Mutating a minibinder against a nuclear transport factor 2 family protein

The target is a nuclear transport factor 2 family protein from Alphaproteobacteria.

Target sequence: MTTKQRYPRRLAMMAAPLGSLSAGAALAAGPDNVTALNKDKVAEALGAWMNGTGNITDLFADSIRWTIVGGSLIAGTTTGKRVLIDKILQPFAARFAESSDKFRPVAIRGIYADGDVVVAMFDGQGTANDGKPYANTYAWFLTFRDGRVAEATAFFDSFAFDAFWRRVAPKP

Starting binder sequence: DLEADREAAERRAREVMKRLVENGEKPTPEERELLRRTGFGEVLAFMRRRGLRKPFDAFFSLFFR

Here is the predicted structure of the unmutated complex.
């Protein structure tokens, strides 16, 4: 009963879902194992979020520098994973607290990687606390260091975001 | 109101960015400040510095049509 981790992991990798990668656009560059590893980490994290089996913030370094560009009410730079969660992610999630249809990615548009950089584009959707939808399209520009996202730039439709943010009260 | 000013700035920045990319133009000083303030310039500069042509084309098509 003591050693459950001794069997090979290769069979589990072969069974991994393929729907999170675009075959033509998502191929890793040549022999650069770092590129493929970083791309796979992002694909797995987004897939787990889509399926409700993971927390996307596990991808982030504790010291992550997260920048939201554009003109939204939450635009700006946040340093630190705990600060990001408390200031942005928790208040966002709280706007879905009373809904059985939580915000999540619903389509992966593409994942592109080159060395320490991954660009992910996806559609997100959920039913907010007022019973009305919030939907948006995101581009995340992620820079990896030591196997985690150290810096990120997020882009989305500021109009759609602010309309939702003003319309929906957060709930515990 | 502050929120209406932000919405107008983003709408204008989208128009400016589309024109600059499609026509190969340079921004005026006012346009450059607008792109800095809204953050659109940061995204463009990031992708161009990193040579991310495929994701740049995908991003532009998705957000700016």

Nothing here is measured in a laboratory: structures and outcomes alike are computed predictions.

The first candidate, F46T/K54Y, ranks far worse than the starting binder, which serves as the baseline. In that baseline, F46 in the binder's helix 3 rests against target V117 and F141, and K54 in helix 4 lies against target Y112. The candidate has no reliable bound structure, so its contacts are unknown. Small, polar threonine may cover the hydrophobic patch poorly, but its effect cannot be separated from that of K54Y.

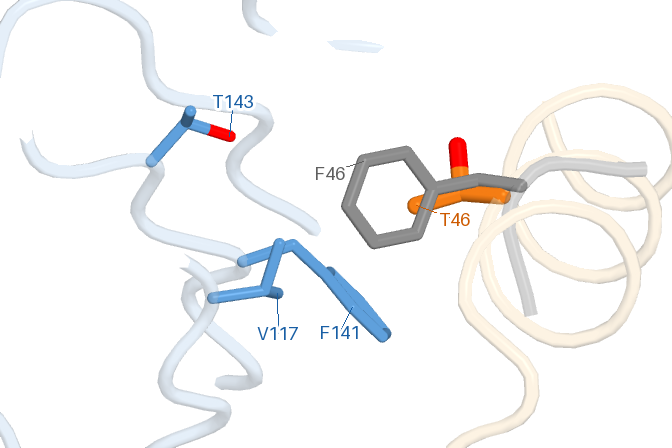
F46T near target V117, F141 and T143, with the old side chain gray, the new one orange and target residues blue. Each close-up shows one of several predicted models, with close polar atoms joined by dashes; some don't hold up in repeat predictions, and the text doesn't count them.

E7G/P55K is predicted to bind much worse, and cannot be placed on the target with confidence. Binder E7 in helix 1 normally touches target F159 and forms a salt bridge with target R166, while binder P55 sits against target Y112 and V119. Glycine removes that charge pair and tends to loosen helices, and lysine brings charge to a largely nonpolar contact. Either could hurt.

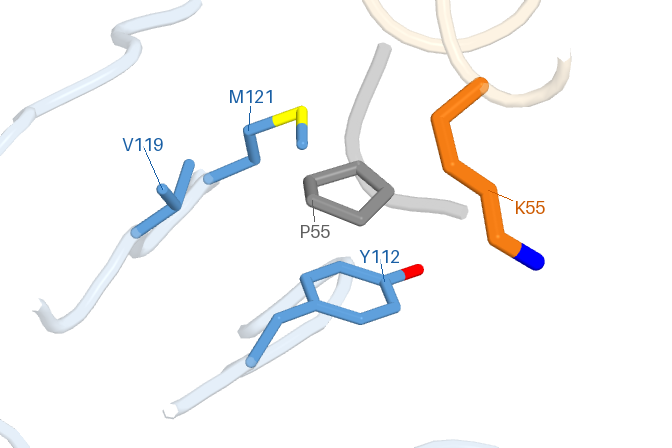
P55K laid onto the baseline pose, with target Y112, V119 and M121.

With T38Q/V43W, the binder ranks far worse. T38 in its helix 2 makes a backbone hydrogen bond with target G70, which glutamine could in principle keep. Binder V43 fits against target F141 and F155, where tryptophan may be too bulky, although the new pose is too uncertain to confirm crowding.

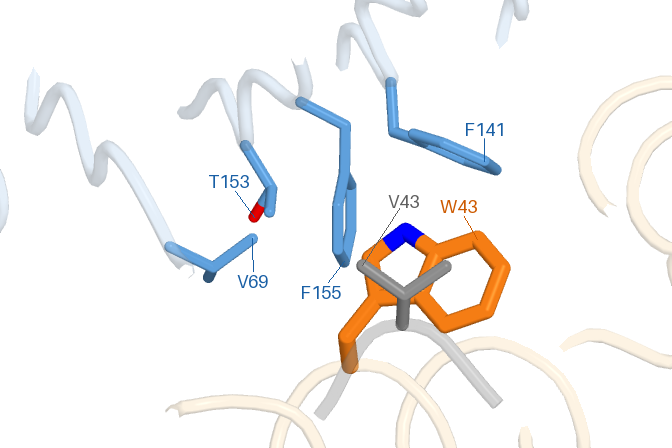
V43W among target V69, F141, T153 and F155.

E7D/R50S/L62F ranks worse. The shorter D7 loses the salt bridge to target R166 and only grazes target F159. Serine at 50 gives up both a salt bridge to target D116 and packing against target V117. In helix 4, F62 keeps target R109 and T137 but loses M121. A new contact between binder L52 and target D114 apparently does not make up for these losses.

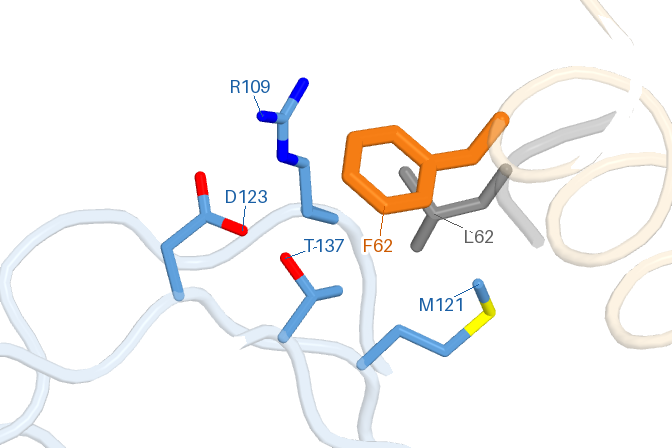
L62F beside target R109, M121, D123 and T137.

E10R/F40W/F46K is predicted to bind far worse, with no dependable pose. In the baseline, binder E10 hydrogen bonds to target S158 and the backbone of target G71, and binder F40 meets target F155. Arginine would relieve the like-charge pairing of E10 with target D157, but any benefit may be outweighed by a larger ring at 40 or by lysine facing hydrophobic target V117 and F141.

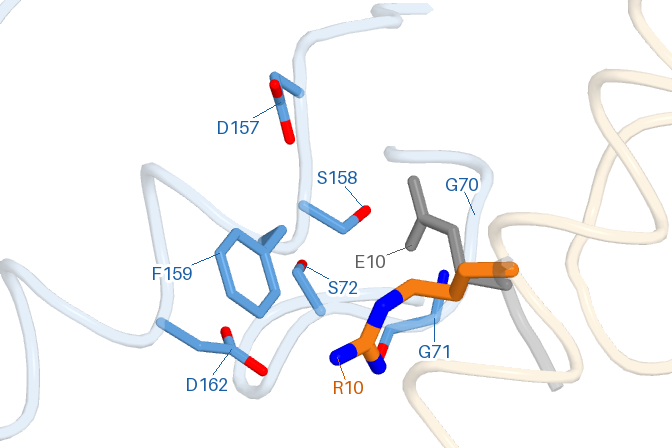
E10R near target G71, D157, S158 and F159.

The pair R50Q/F63L ranks much worse and leaves the binding geometry unresolved. Glutamine cannot reproduce the salt bridge to target D116. Binder F63, in helix 4, spans target T137, Y138, A139 and F155, and leucine may cover this broad stretch of sheet less well than a flat ring.

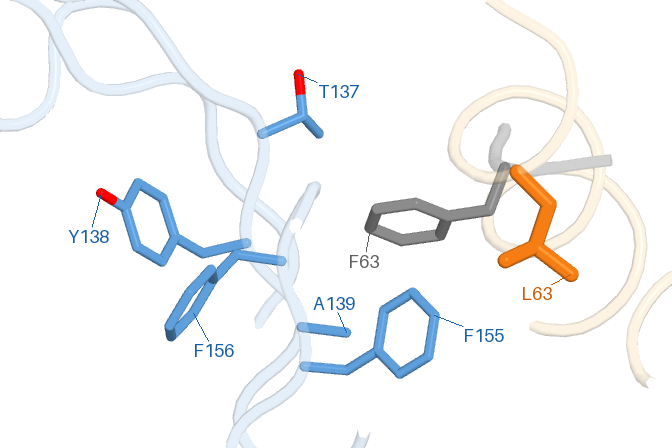
F63L with target T137, Y138, A139 and F155.

For A58R/F59T, predicted binding is far worse. These helix 4 neighbors both face the target's sheet, A58 against target Y112 and M121, and F59 against target M121, A139, F141 and F155. No trustworthy pose emerges, but arginine plausibly crowds the space that alanine fits, while threonine removes much of the hydrophobic surface next door.

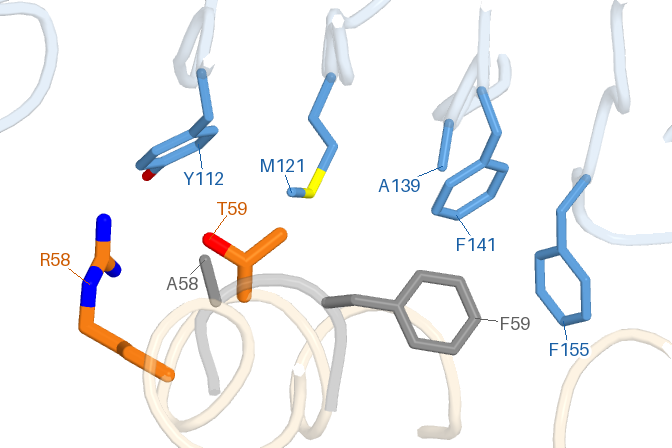
A58R/F59T laid onto the baseline pose, with target Y112, M121, A139, F141 and F155.

R6F/M47L/L52D ranks far worse, and its placement is uncertain. In the baseline, binder R6 touches target G71, binder M47 touches target F141, and the binder's loop residue L52 lightly brushes target D114, V117 and V119. Aspartate at 52 could repel target D114, though the other two mutations may also contribute.

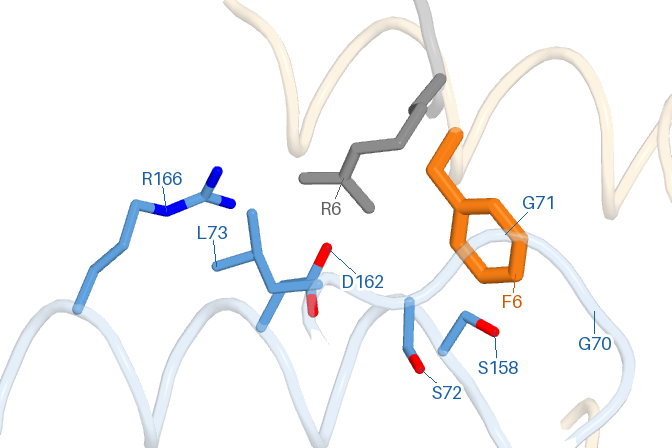
R6F laid onto the baseline pose, near target G71, L73, D162 and R166.

E10Y/R37K/V43F is predicted to bind much worse. It replaces the glutamate that bonds to target G71 and S158, swaps an arginine that only skims target G70, and enlarges the valine facing target F141 and F155. Without a credible new structure, crowding at binder position 43 remains a suspicion.

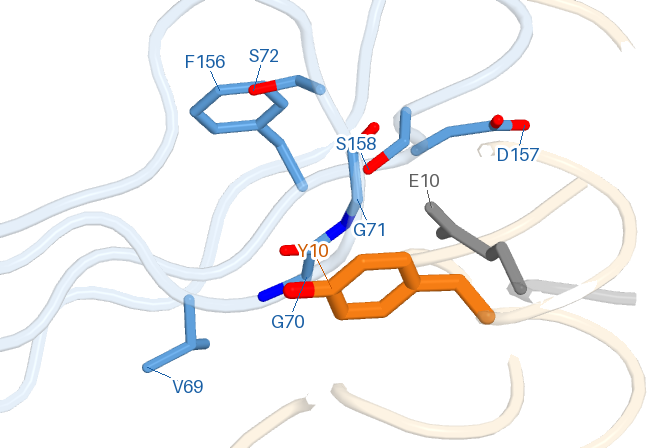
E10Y laid onto the baseline pose, near target G71, D157 and S158.

The combination R14N/R37Q/V43I ranks far worse, again with no reliable pose. Binder R14 only grazes target F155, F156 and D157, binder R37 is similarly marginal at target G70, and isoleucine adds just one carbon against target F141 and F155. The baseline contacts do not readily explain so large a drop.

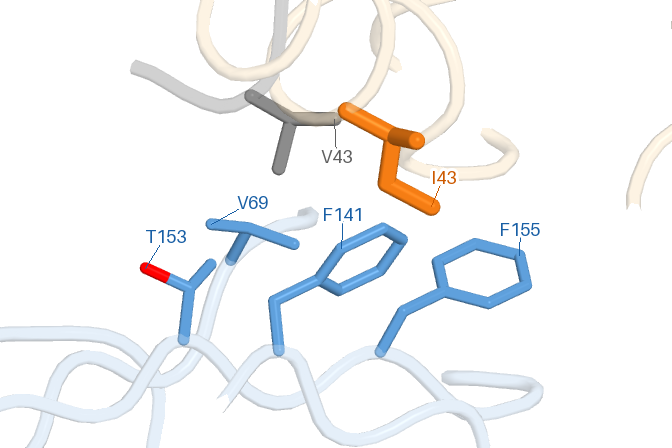
V43I among target V69, F141, T153 and F155.

R6K/K54R/P55K ranks much worse, and its contacts cannot be assigned. The first two mutations preserve positive charge, beside target G71 and Y112 respectively. P55K is the sharper chemical change and has now appeared in two losing candidates, which suggests, without proving, that target Y112 and V119 prefer a compact nonpolar partner.

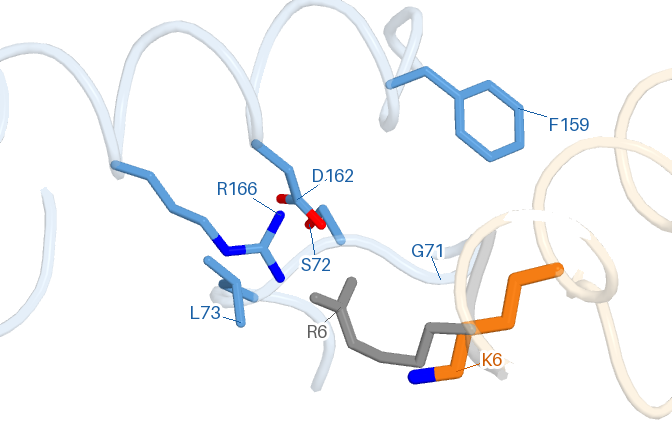
R6K near target G71, L73, F159 and D162.

With F63M/F64G, the binder is predicted to bind far worse and finds no convincing position. Two rings disappear together: F63 from the target sheet around A139, and F64, in the binder's tail, from target F155. As with F63L, lost aromatic packing is a reasonable explanation, although neither candidate isolates position 63.

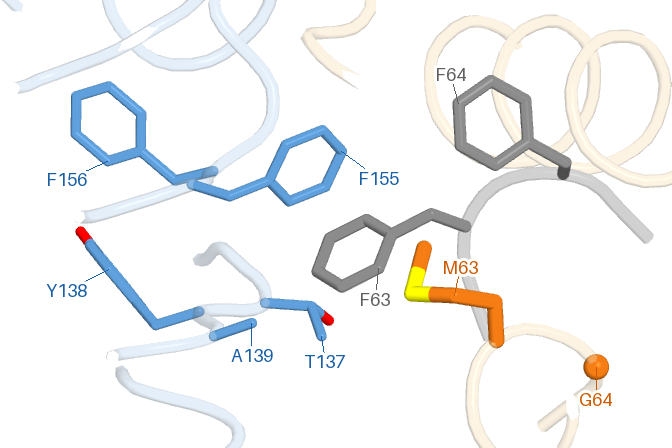
F63M/F64G with target T137, Y138, A139 and F155.

V43W/M47Y ranks far worse. Both positions lie on one face of binder helix 3 and contact target F141, with V43 also reaching target F155. The new arrangement is unresolved, but two large rings could hold the helix away from the sheet. Every candidate that enlarges V43 has fared badly, and the starting binder remains the baseline.

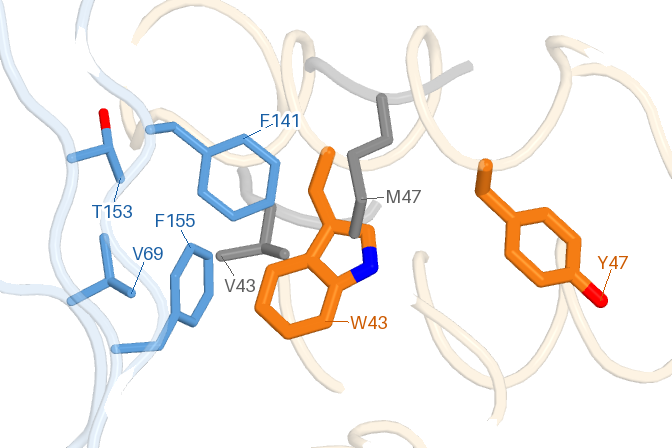
V43W/M47Y beside target V69, F141, T153 and F155.

E10L/L62I is predicted to bind better. Leucine at 10 gives up the hydrogen bonds to target G71 and S158 and only brushes target D157, but it also removes a negative charge from beside that aspartate. Relief of repulsion may outweigh the lost bonds. Binder I62 keeps target R109 and M121 while losing T137. Elsewhere, binder E42 gains a hydrogen bond to the backbone of target G70, L52 settles against target D114, and K54 leaves target Y112. Neither mutation can take sole credit, and both enter the baseline.

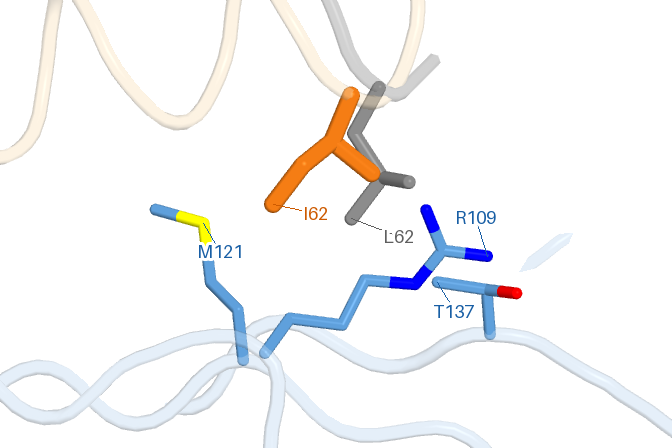
L62I beside target R109, M121 and T137.

R6M/M47F ranks worse than this new baseline and is set aside. Binder R6 now rests on target F159, as does its methionine replacement, and position 47 touches target F141 either way. The differences lie elsewhere: binder E42 loses its bond to target G70 and A58 loses target M121, while R50 and K54 regain target V117 and Y112. The larger ring may shift the helices, but the contacts give no clear cause.

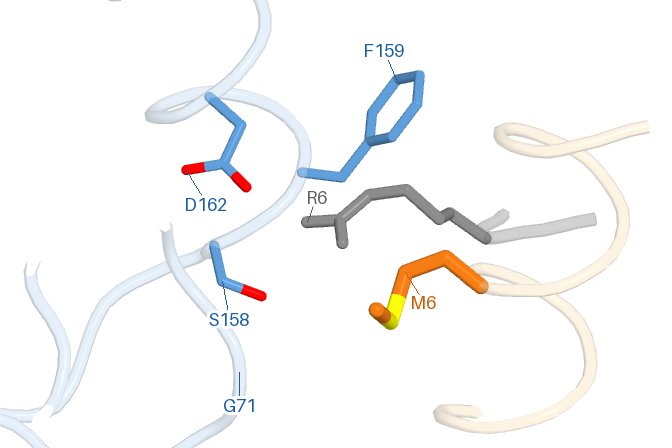
R6M near target G71, S158, F159 and D162.

A9I/F46L ranks better and becomes the baseline. Binder A9 has no stable target contact, whereas isoleucine reaches target F159, adding hydrophobic packing from helix 1. Leucine at 46 keeps target F141 and trades target V117 for T153, while binder L52 picks up target V117. Either mutation could drive the gain. Set beside the threonine and lysine candidates, this suggests that position 46 needs hydrophobic character but can do without a ring.

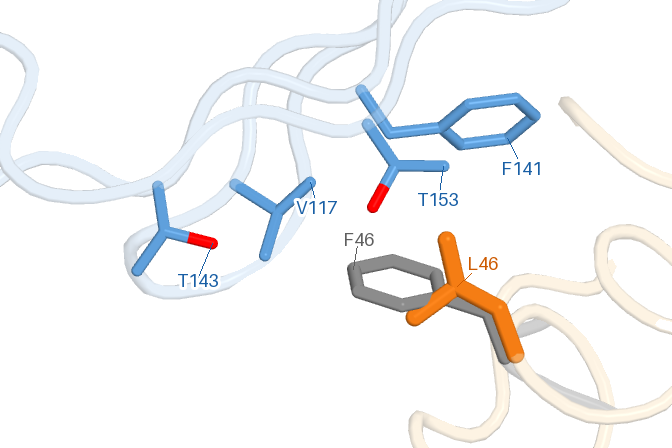
F46L with target V117, F141, T143 and T153.

R6P/F40Y/L46I is predicted to bind better, and all three mutations are carried forward. In the outgoing baseline, binder R6 touches target F159 and forms a salt bridge with target D157. Proline keeps only the F159 contact, and may be tolerated because it lies near the start of helix 1, where proline disrupts least. Y40 still meets target F155, and I46 still meets target F141 and T153. Target V117 passes from binder L52 to R50. These small changes do not explain the improvement.

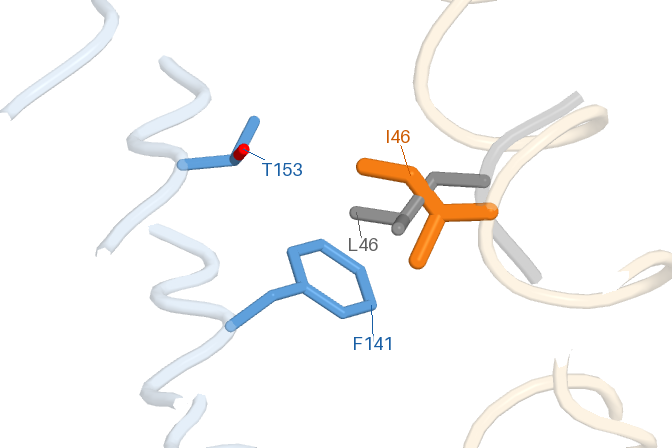
L46I against target F141 and T153.

F59V/I62E ranks far worse. Valine at 59 keeps target M121 and touches target Y112, but no longer reaches target A139 or F155. Glutamate at 62 might seem a natural partner for target R109, yet it hardly contacts that arginine and loses target M121. Binder L52, P55 and A58 also lose target D114, V119 and M121, respectively, although binder L10 gains target D157. Helix 4 appears to need hydrophobic bulk to stay seated.

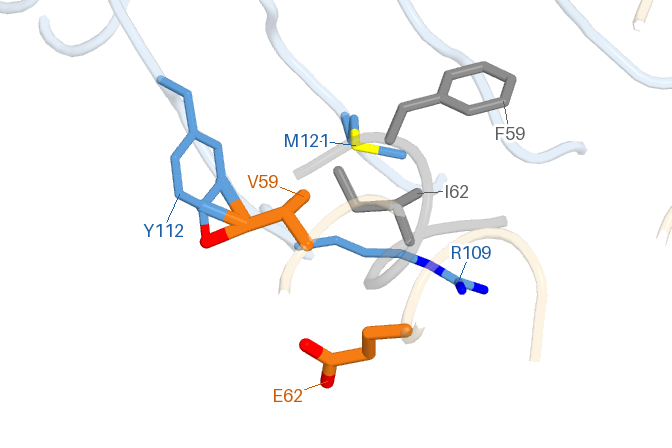
F59V/I62E with the baseline binder laid onto the new pose, near target R109, Y112 and M121.

L10S/E42D is predicted to bind worse, so the baseline stands. Binder L10 by now lies against target F159, and serine exchanges that packing for a hydrogen bond to target D157. Position 42 contacts target V69 with either acidic side chain. The visible change thus suggests that nonpolar packing at 10 is worth more than a hydrogen bond, though shortening E42 may also matter.

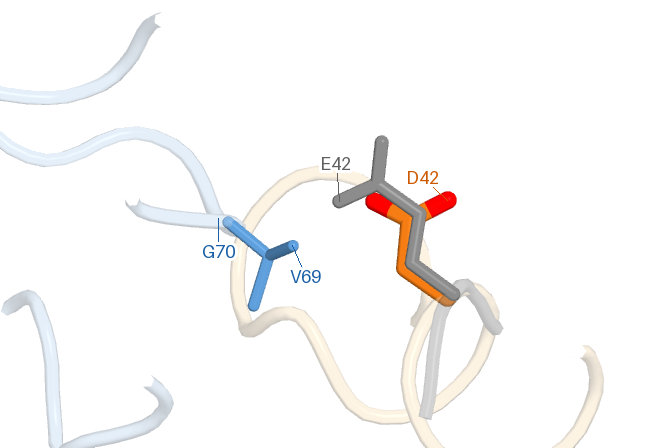
E42D beside target V69 and G70.

The best design overall is R6P/A9I/E10L/F40Y/F46I/L62I relative to the start. It ranks far better than the starting binder, and its interface is predicted with confidence.

Final binder sequence: DLEADPEAILRRAREVMKRLVENGEKPTPEERELLRRTGYGEVLAIMRRRGLRKPFDAFFSIFFR

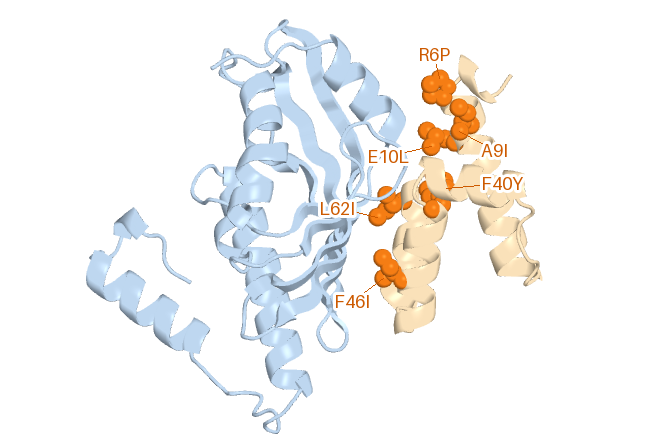
The final complex, with the target pale blue, the binder pale orange and side chains that differ from the start as orange spheres.

The predictions favor a binder that covers the target's sheet with well-fitted hydrophobic side chains. In helix 3, that means an aromatic residue at 40 against target F155, a small valine at 43 against target F141 and F155, an aliphatic residue at 46 against target F141 and T153, and methionine at 47 against target F141. In helix 4, they favor compact P55 and A58 beside target Y112, phenylalanines at 59 and 63 over target A139 and F155, and isoleucine at 62 against target R109 and M121. Around this core, they favor nonpolar residues at binder positions 6, 9 and 10 gathered on target F159, with binder R37 touching the same ring and R50 paired with target D116.

The predictions argue against enlarging binder positions 43 and 47, removing the rings at 59 and 63, placing polar or charged side chains at 46, 55, 58 or 62, and setting acidic residues beside target D114 or D157. Because every candidate combines mutations, each of these preferences is inferred from a pattern and is not established for any single position.